Researcher: The target is a TlpA family protein disulfide reductase from Candidatus Marinimicrobia.

Target sequence: MNINRLILILGIAAISFGSCSSDNSAIKIEAKSLSLEESELREMPPFKLTYLDGNPFDSKLLEGKVLFIDFWATWCGPCLHEIPSMVEMGEKYKKYGFEVVGITVQSGDAEDIQPTIDRLNMDYHVLIGDEETMSAFGGIYGFPTNFLITKKGNIYRKFLGVYPNKAEVVEKDIRFLLGLDEKPIEDIG

Starting antibody Fv, with each chain numbered sequentially: VH: QVQLVQSGAEVKKPGSSVKVSCKASGGTLRDDVVSWVRQAPGQGLEWMGGIFVSYGKANYAQKFQGRVTITADESTSTAYMELSSLRSEDTAVYYCARQDLLDIFGTLDVWGQGTTVTVSS VL: QSVLTQPPSVSEAPRQRVTISCSGSSSNIGRHGVNWYQQLPGKAPKLLIYYNSKRPSGVSDRFSGSKSGTSASLAISGLQSEDEADYYCAARESGSSTWVFGGGTQLTVL

Modeller: Every structure here is predicted, and each swap's effect is inferred from those predictions, with nothing measured.

Researcher: The first step is VH F105L, in CDR-H3. What happens?

Modeller: The modelled interaction gets much weaker. Phe105 rests against the target's Leu36, Leu41 and Arg42, and with leucine there is no reliable pose. The smaller side chain probably cannot fill the space the ring occupies.

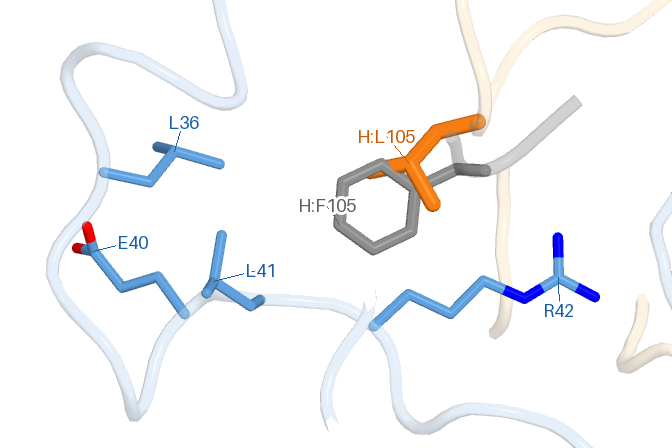
VH F105L near target Leu36, Leu41 and Arg42, with the old side chain gray, the new one orange and target residues blue. Each close-up shows one of several predicted models, with close polar atoms joined by dashes; a bond that most other predictions lack is treated as absent in the text.

Researcher: What about VH L101E, L102S and D109H together, in the same loop?

Modeller: The predicted effect is strongly negative, and the complex is again uncertain. Both leucines originally touch target Leu160, and Leu101 also meets Tyr141 and makes a backbone hydrogen bond to Lys158. Asp109 has no steady contact. Polar replacements plausibly suit this hydrophobic patch poorly, but no single swap can be blamed.

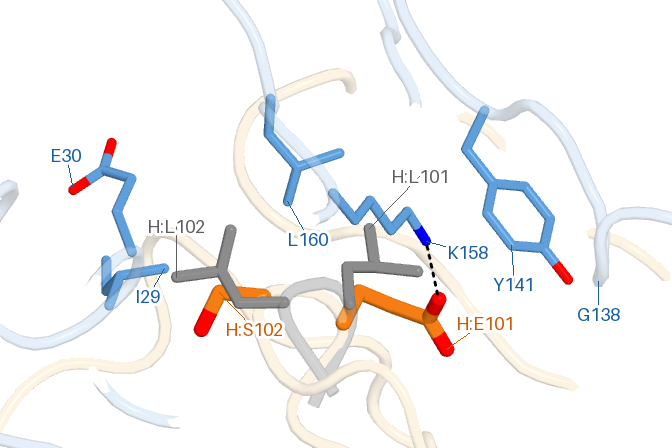
VH L101E and L102S near target Tyr141, Lys158 and Leu160.

Researcher: And VH V33S with VL H32W and S97H?

Modeller: That gives a much weaker modelled interaction, with no dependable placement. In the starting design, VH Val33 lies against target Tyr141 and VL His32 against Ala136, while VL Ser97 only grazes Ser135 and Tyr141. Lost hydrophobic contact or crowding by the larger rings could be responsible.

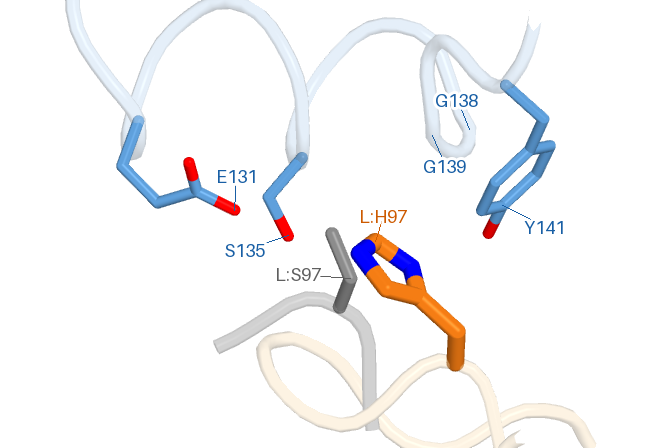
VL S97H near target Ser135, Gly139 and Tyr141.

Researcher: How does VL R31K, in CDR-L1, fare?

Modeller: Its predicted effect is strongly negative. Arg31 forms a salt bridge with target Glu132, hydrogen-bonds to the Pro46 backbone and touches Ala136. Lysine yields no trustworthy pose, so keeping the positive charge is evidently not enough.

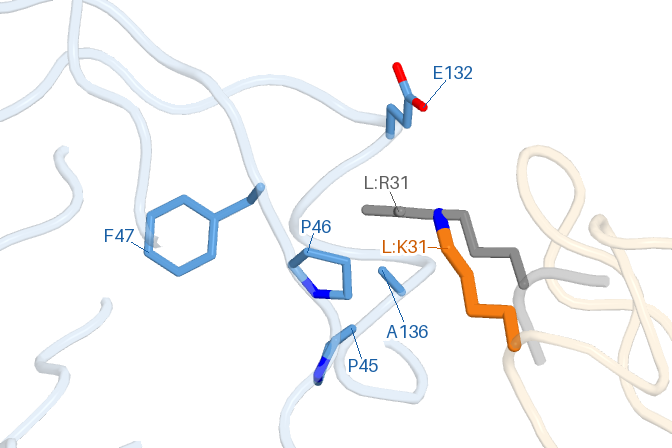
VL R31K near target Pro46, Glu132 and Ala136.

Researcher: Next come VH Y55F and G106N with VL S97Y.

Modeller: The modelled interaction gets stronger, and this becomes the current lead. VL Tyr97, in CDR-L3, lies against target Ser135, Gly139 and Tyr141 and hydrogen-bonds to the Ile140 backbone, a reach serine lacks. VH Phe55, in CDR-H2, gives up tyrosine's hydrogen bond to the Ser19 backbone and its contacts with Ser21, Tyr141 and Gly142, touching Gly18 and Ser19. VH Asn106 brushes Arg42, Phe137 and Gly138, where glycine has no steady contact. Tyr97 is a plausible contributor, but the gain belongs to the set.

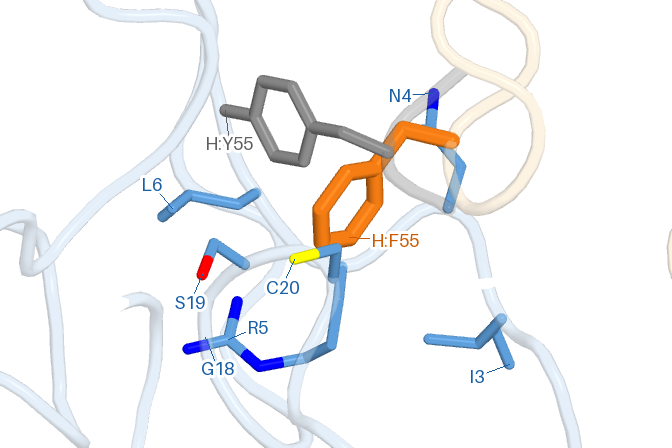
VH Y55F near target Gly18, Ser19 and Cys20.

Researcher: On that background, what does VH D100I do in CDR-H3?

Modeller: It makes the modelled interaction much weaker. Asp100 forms salt bridges with Lys28 and Lys32 on a target helix, and isoleucine finds no steady partner. The pose shifts: VH Val33 and Leu101 leave Tyr141, and VL Tyr97 loses its bond to Ile140. New contacts from VH Phe55 to Leu160 and VH Lys57 to Tyr141 do not compensate. The negative charge seems to help position the loop.

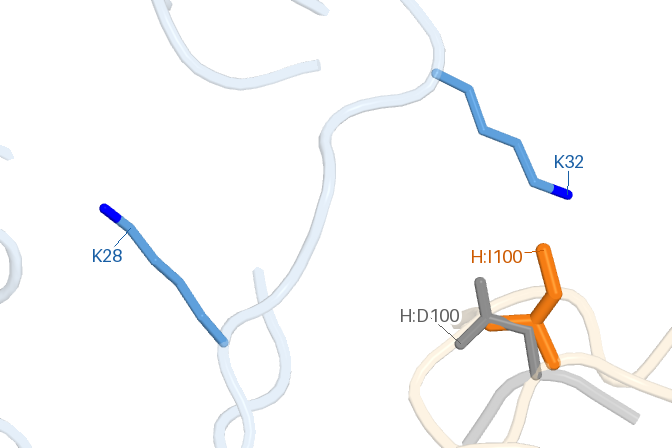
VH D100I near target Lys28 and Lys32.

Researcher: What about VL R31Q?

Modeller: The predicted effect is positive, so it joins the current lead. Glutamine trades arginine's bonds to target Glu132 and Pro46 for contact with Ala136. The pose moves, costing VH Asp100 its salt bridge to Lys32 and VL Tyr51 its hydrogen bond to the Glu43 backbone. These contacts do not explain the gain, but this background clearly does not require a positive charge here.

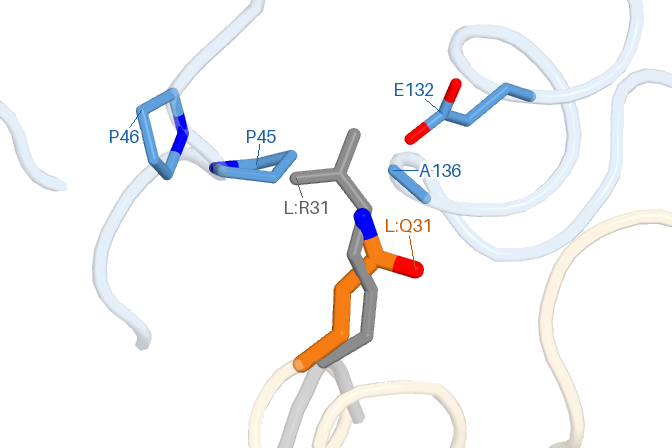
VL R31Q near target Pro46, Glu132 and Ala136.

Researcher: Now take VH L101I and I104R with VL Y51D.

Modeller: The modelled interaction becomes far weaker, leaving no credible pose. In the current lead, VH Leu101 sits on target Tyr141 and Leu160, VH Ile104 touches Ile155 and makes a backbone hydrogen bond to Arg42, and VL Tyr51, in CDR-L2, lies against Arg42. Altered branching and new charges could all disturb that packing, and their effects cannot be separated.

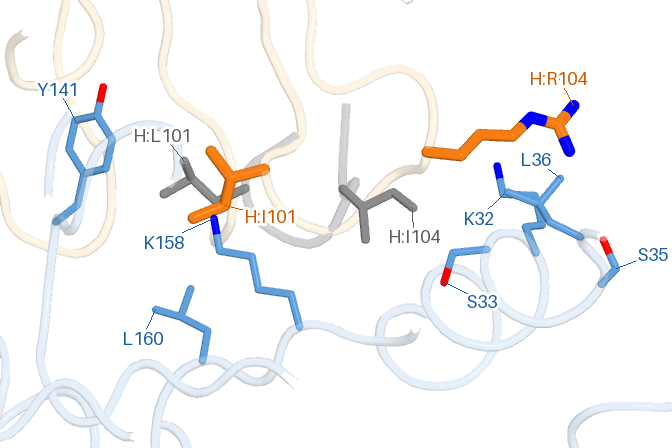
VH I104R and L101I, laid onto the earlier design's pose, near target Lys32, Leu36, Tyr141 and Leu160.

Researcher: And VH L101M alone?

Modeller: Here the predicted effect is negative. Methionine keeps the contact with target Tyr141 and the backbone bond to Lys158, but loses Leu160. Leucine's forked tip apparently spans this patch better, so shape matters as well as hydrophobicity.

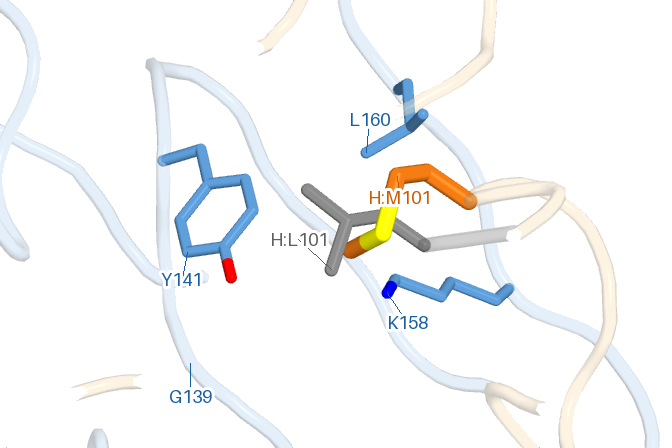
VH L101M near target Tyr141, Lys158 and Leu160.

Researcher: What comes of VH S54D and L102I with VL Q31N?

Modeller: A weaker modelled interaction. VH position 54 has no steady contact either way. VH Ile102 meets target Lys28 and Glu30, whereas leucine rests on Ile29, and the shorter VL Asn31 no longer holds Ala136. Either lost contact could contribute.

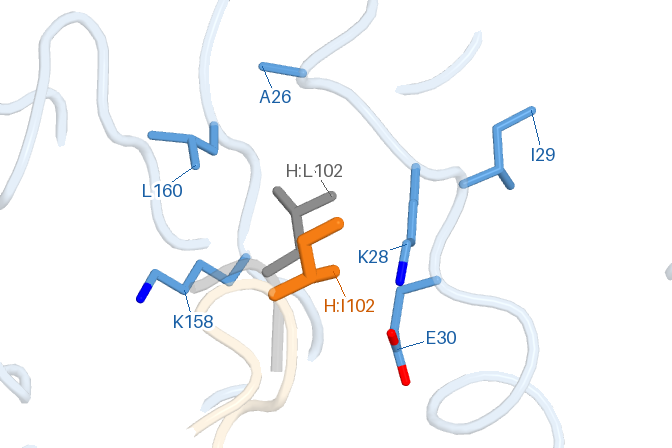
VH L102I near target Lys28, Ile29 and Glu30.

Researcher: How about VL R92W, in CDR-L3?

Modeller: The modelled interaction gets much stronger, making this the current lead. Arginine hydrogen-bonds to the backbone of target Gly138. Tryptophan spreads across Ser135, Gly138 and Gly139 and hydrogen-bonds to Tyr141. Glycines leave their backbone exposed, which likely suits a broad, flat ring. Elsewhere, VH Asn106 gains hydrogen bonds to Arg42 and the Gly138 backbone, and the VL Gln31 backbone bonds to Arg42.

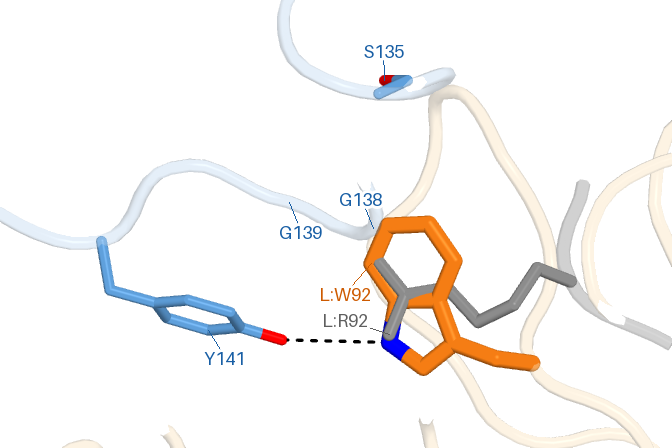
VL R92W near target Ser135, Gly138, Gly139 and Tyr141.

Researcher: And VL W92S at that same position?

Modeller: The predicted effect is strongly negative. Serine keeps none of tryptophan's contacts and the pose shifts, pulling VH Val33 off target Tyr141, VH Ile104 off Arg157 and VH Asn106 out of its bond to Arg42. This suggests the ring steadies the wider interface.

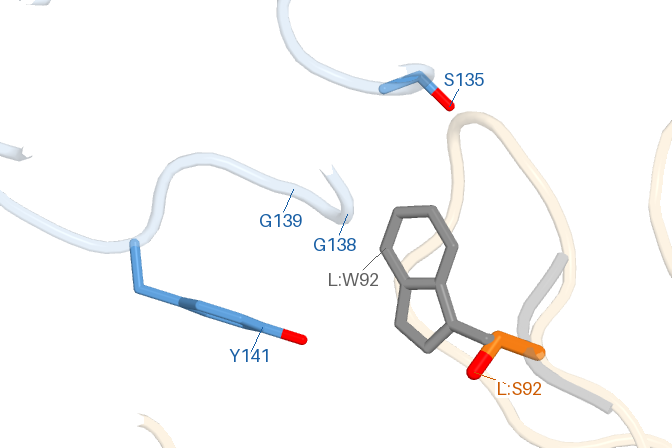
VL W92S near target Ser135, Gly138, Gly139 and Tyr141.

Researcher: What does VH L102I do by itself?

Modeller: It leaves the modelled interaction much weaker. Leucine touches target Ile29 and Leu160, while isoleucine meets Arg5 in a shifted pose. VL Tyr51 and Trp92 gain hydrogen bonds to the backbones of Glu43 and Ser135 respectively, but the bonds from VH Asn106 to Arg42 and Gly138, and from VL Gln31 to Arg42, disappear. Branching closer to the backbone may fit this loop poorly.

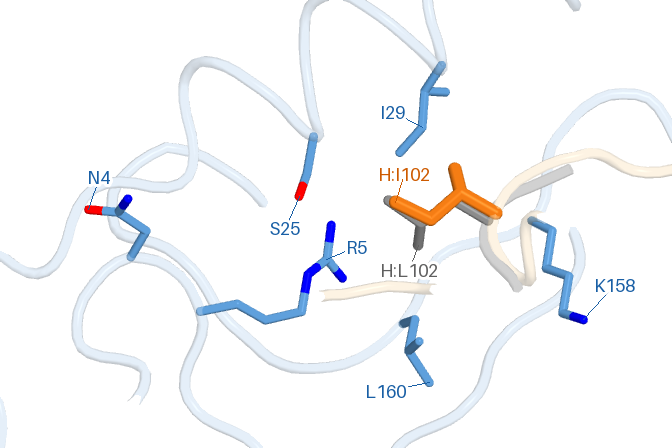
VH L102I near target Arg5, Ile29 and Leu160.

Researcher: And VL S94R, in CDR-L3?

Modeller: A strongly negative predicted effect follows. Serine only skims target Ser135 and Ala136. Arginine touches Ala136 and reaches Glu132 and the Pro46 backbone, much as VL Arg31 does in earlier designs. The pose shifts, adding hydrogen bonds to the Glu43 and Ser135 backbones but again breaking those of VH Asn106 and VL Gln31. The new salt bridge seems to come at the expense of a better overall arrangement.

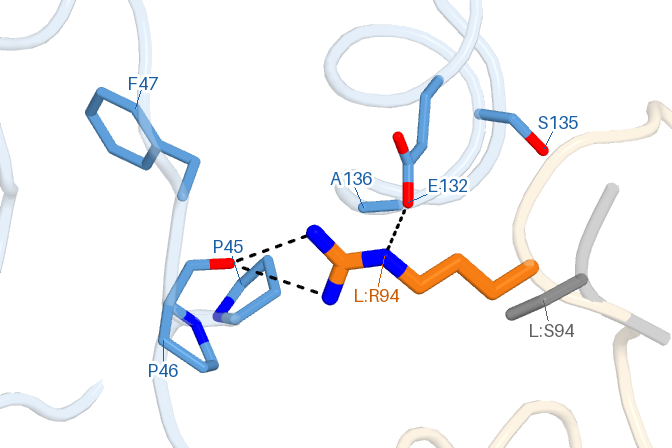
VL S94R near target Pro46, Glu132 and Ala136.

Researcher: Which design is best overall?

Modeller: The one carrying VH Y55F and G106N with VL R31Q, R92W and S97Y. Its modelled interaction is much stronger than the starting design's, and its interface is confidently predicted.

Final sequences: VH: QVQLVQSGAEVKKPGSSVKVSCKASGGTLRDDVVSWVRQAPGQGLEWMGGIFVSFGKANYAQKFQGRVTITADESTSTAYMELSSLRSEDTAVYYCARQDLLDIFNTLDVWGQGTTVTVSS VL: QSVLTQPPSVSEAPRQRVTISCSGSSSNIGQHGVNWYQQLPGKAPKLLIYYNSKRPSGVSDRFSGSKSGTSASLAISGLQSEDEADYYCAAWESGSYTWVFGGGTQLTVL

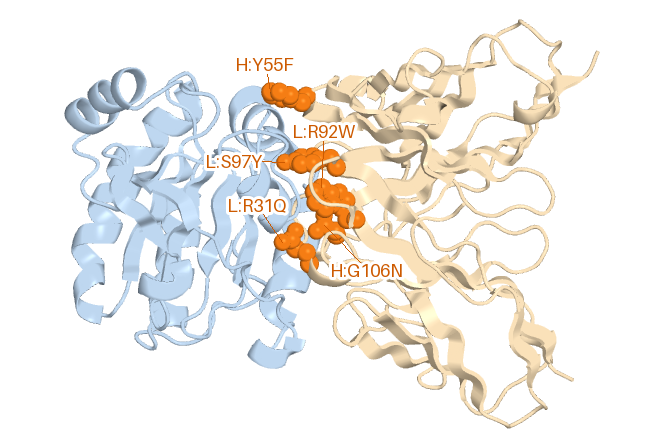
The whole final complex, with the target pale blue, the binder pale orange and side chains that differ from the start as orange spheres.

Researcher: So what does this target want from a binder?

Modeller: The predictions favor large aromatics that can hydrogen-bond, VL Trp92 and Tyr97, over the target stretch from Ser135 to Tyr141, with VH Val33 and Phe52 also against Tyr141. In CDR-H3, they favor leucines at 101 and 102 against Leu160, phenylalanine at 105 against Leu36 and Arg42, and aspartate at 100 facing Lys28 and Lys32. The best design also keeps VH Ile104 on Leu41, Ile155 and Arg157, and holds Arg42 with neutral hydrogen-bonding partners, including VH Asn106 and the VL Gln31 backbone.

They disfavor shrinking the rings at VH 105 or VL 92, removing the charge at VH 100, and even conservative replacements of those leucines. They also argue against reaching for Glu132 with arginine, since the best design does better without that salt bridge.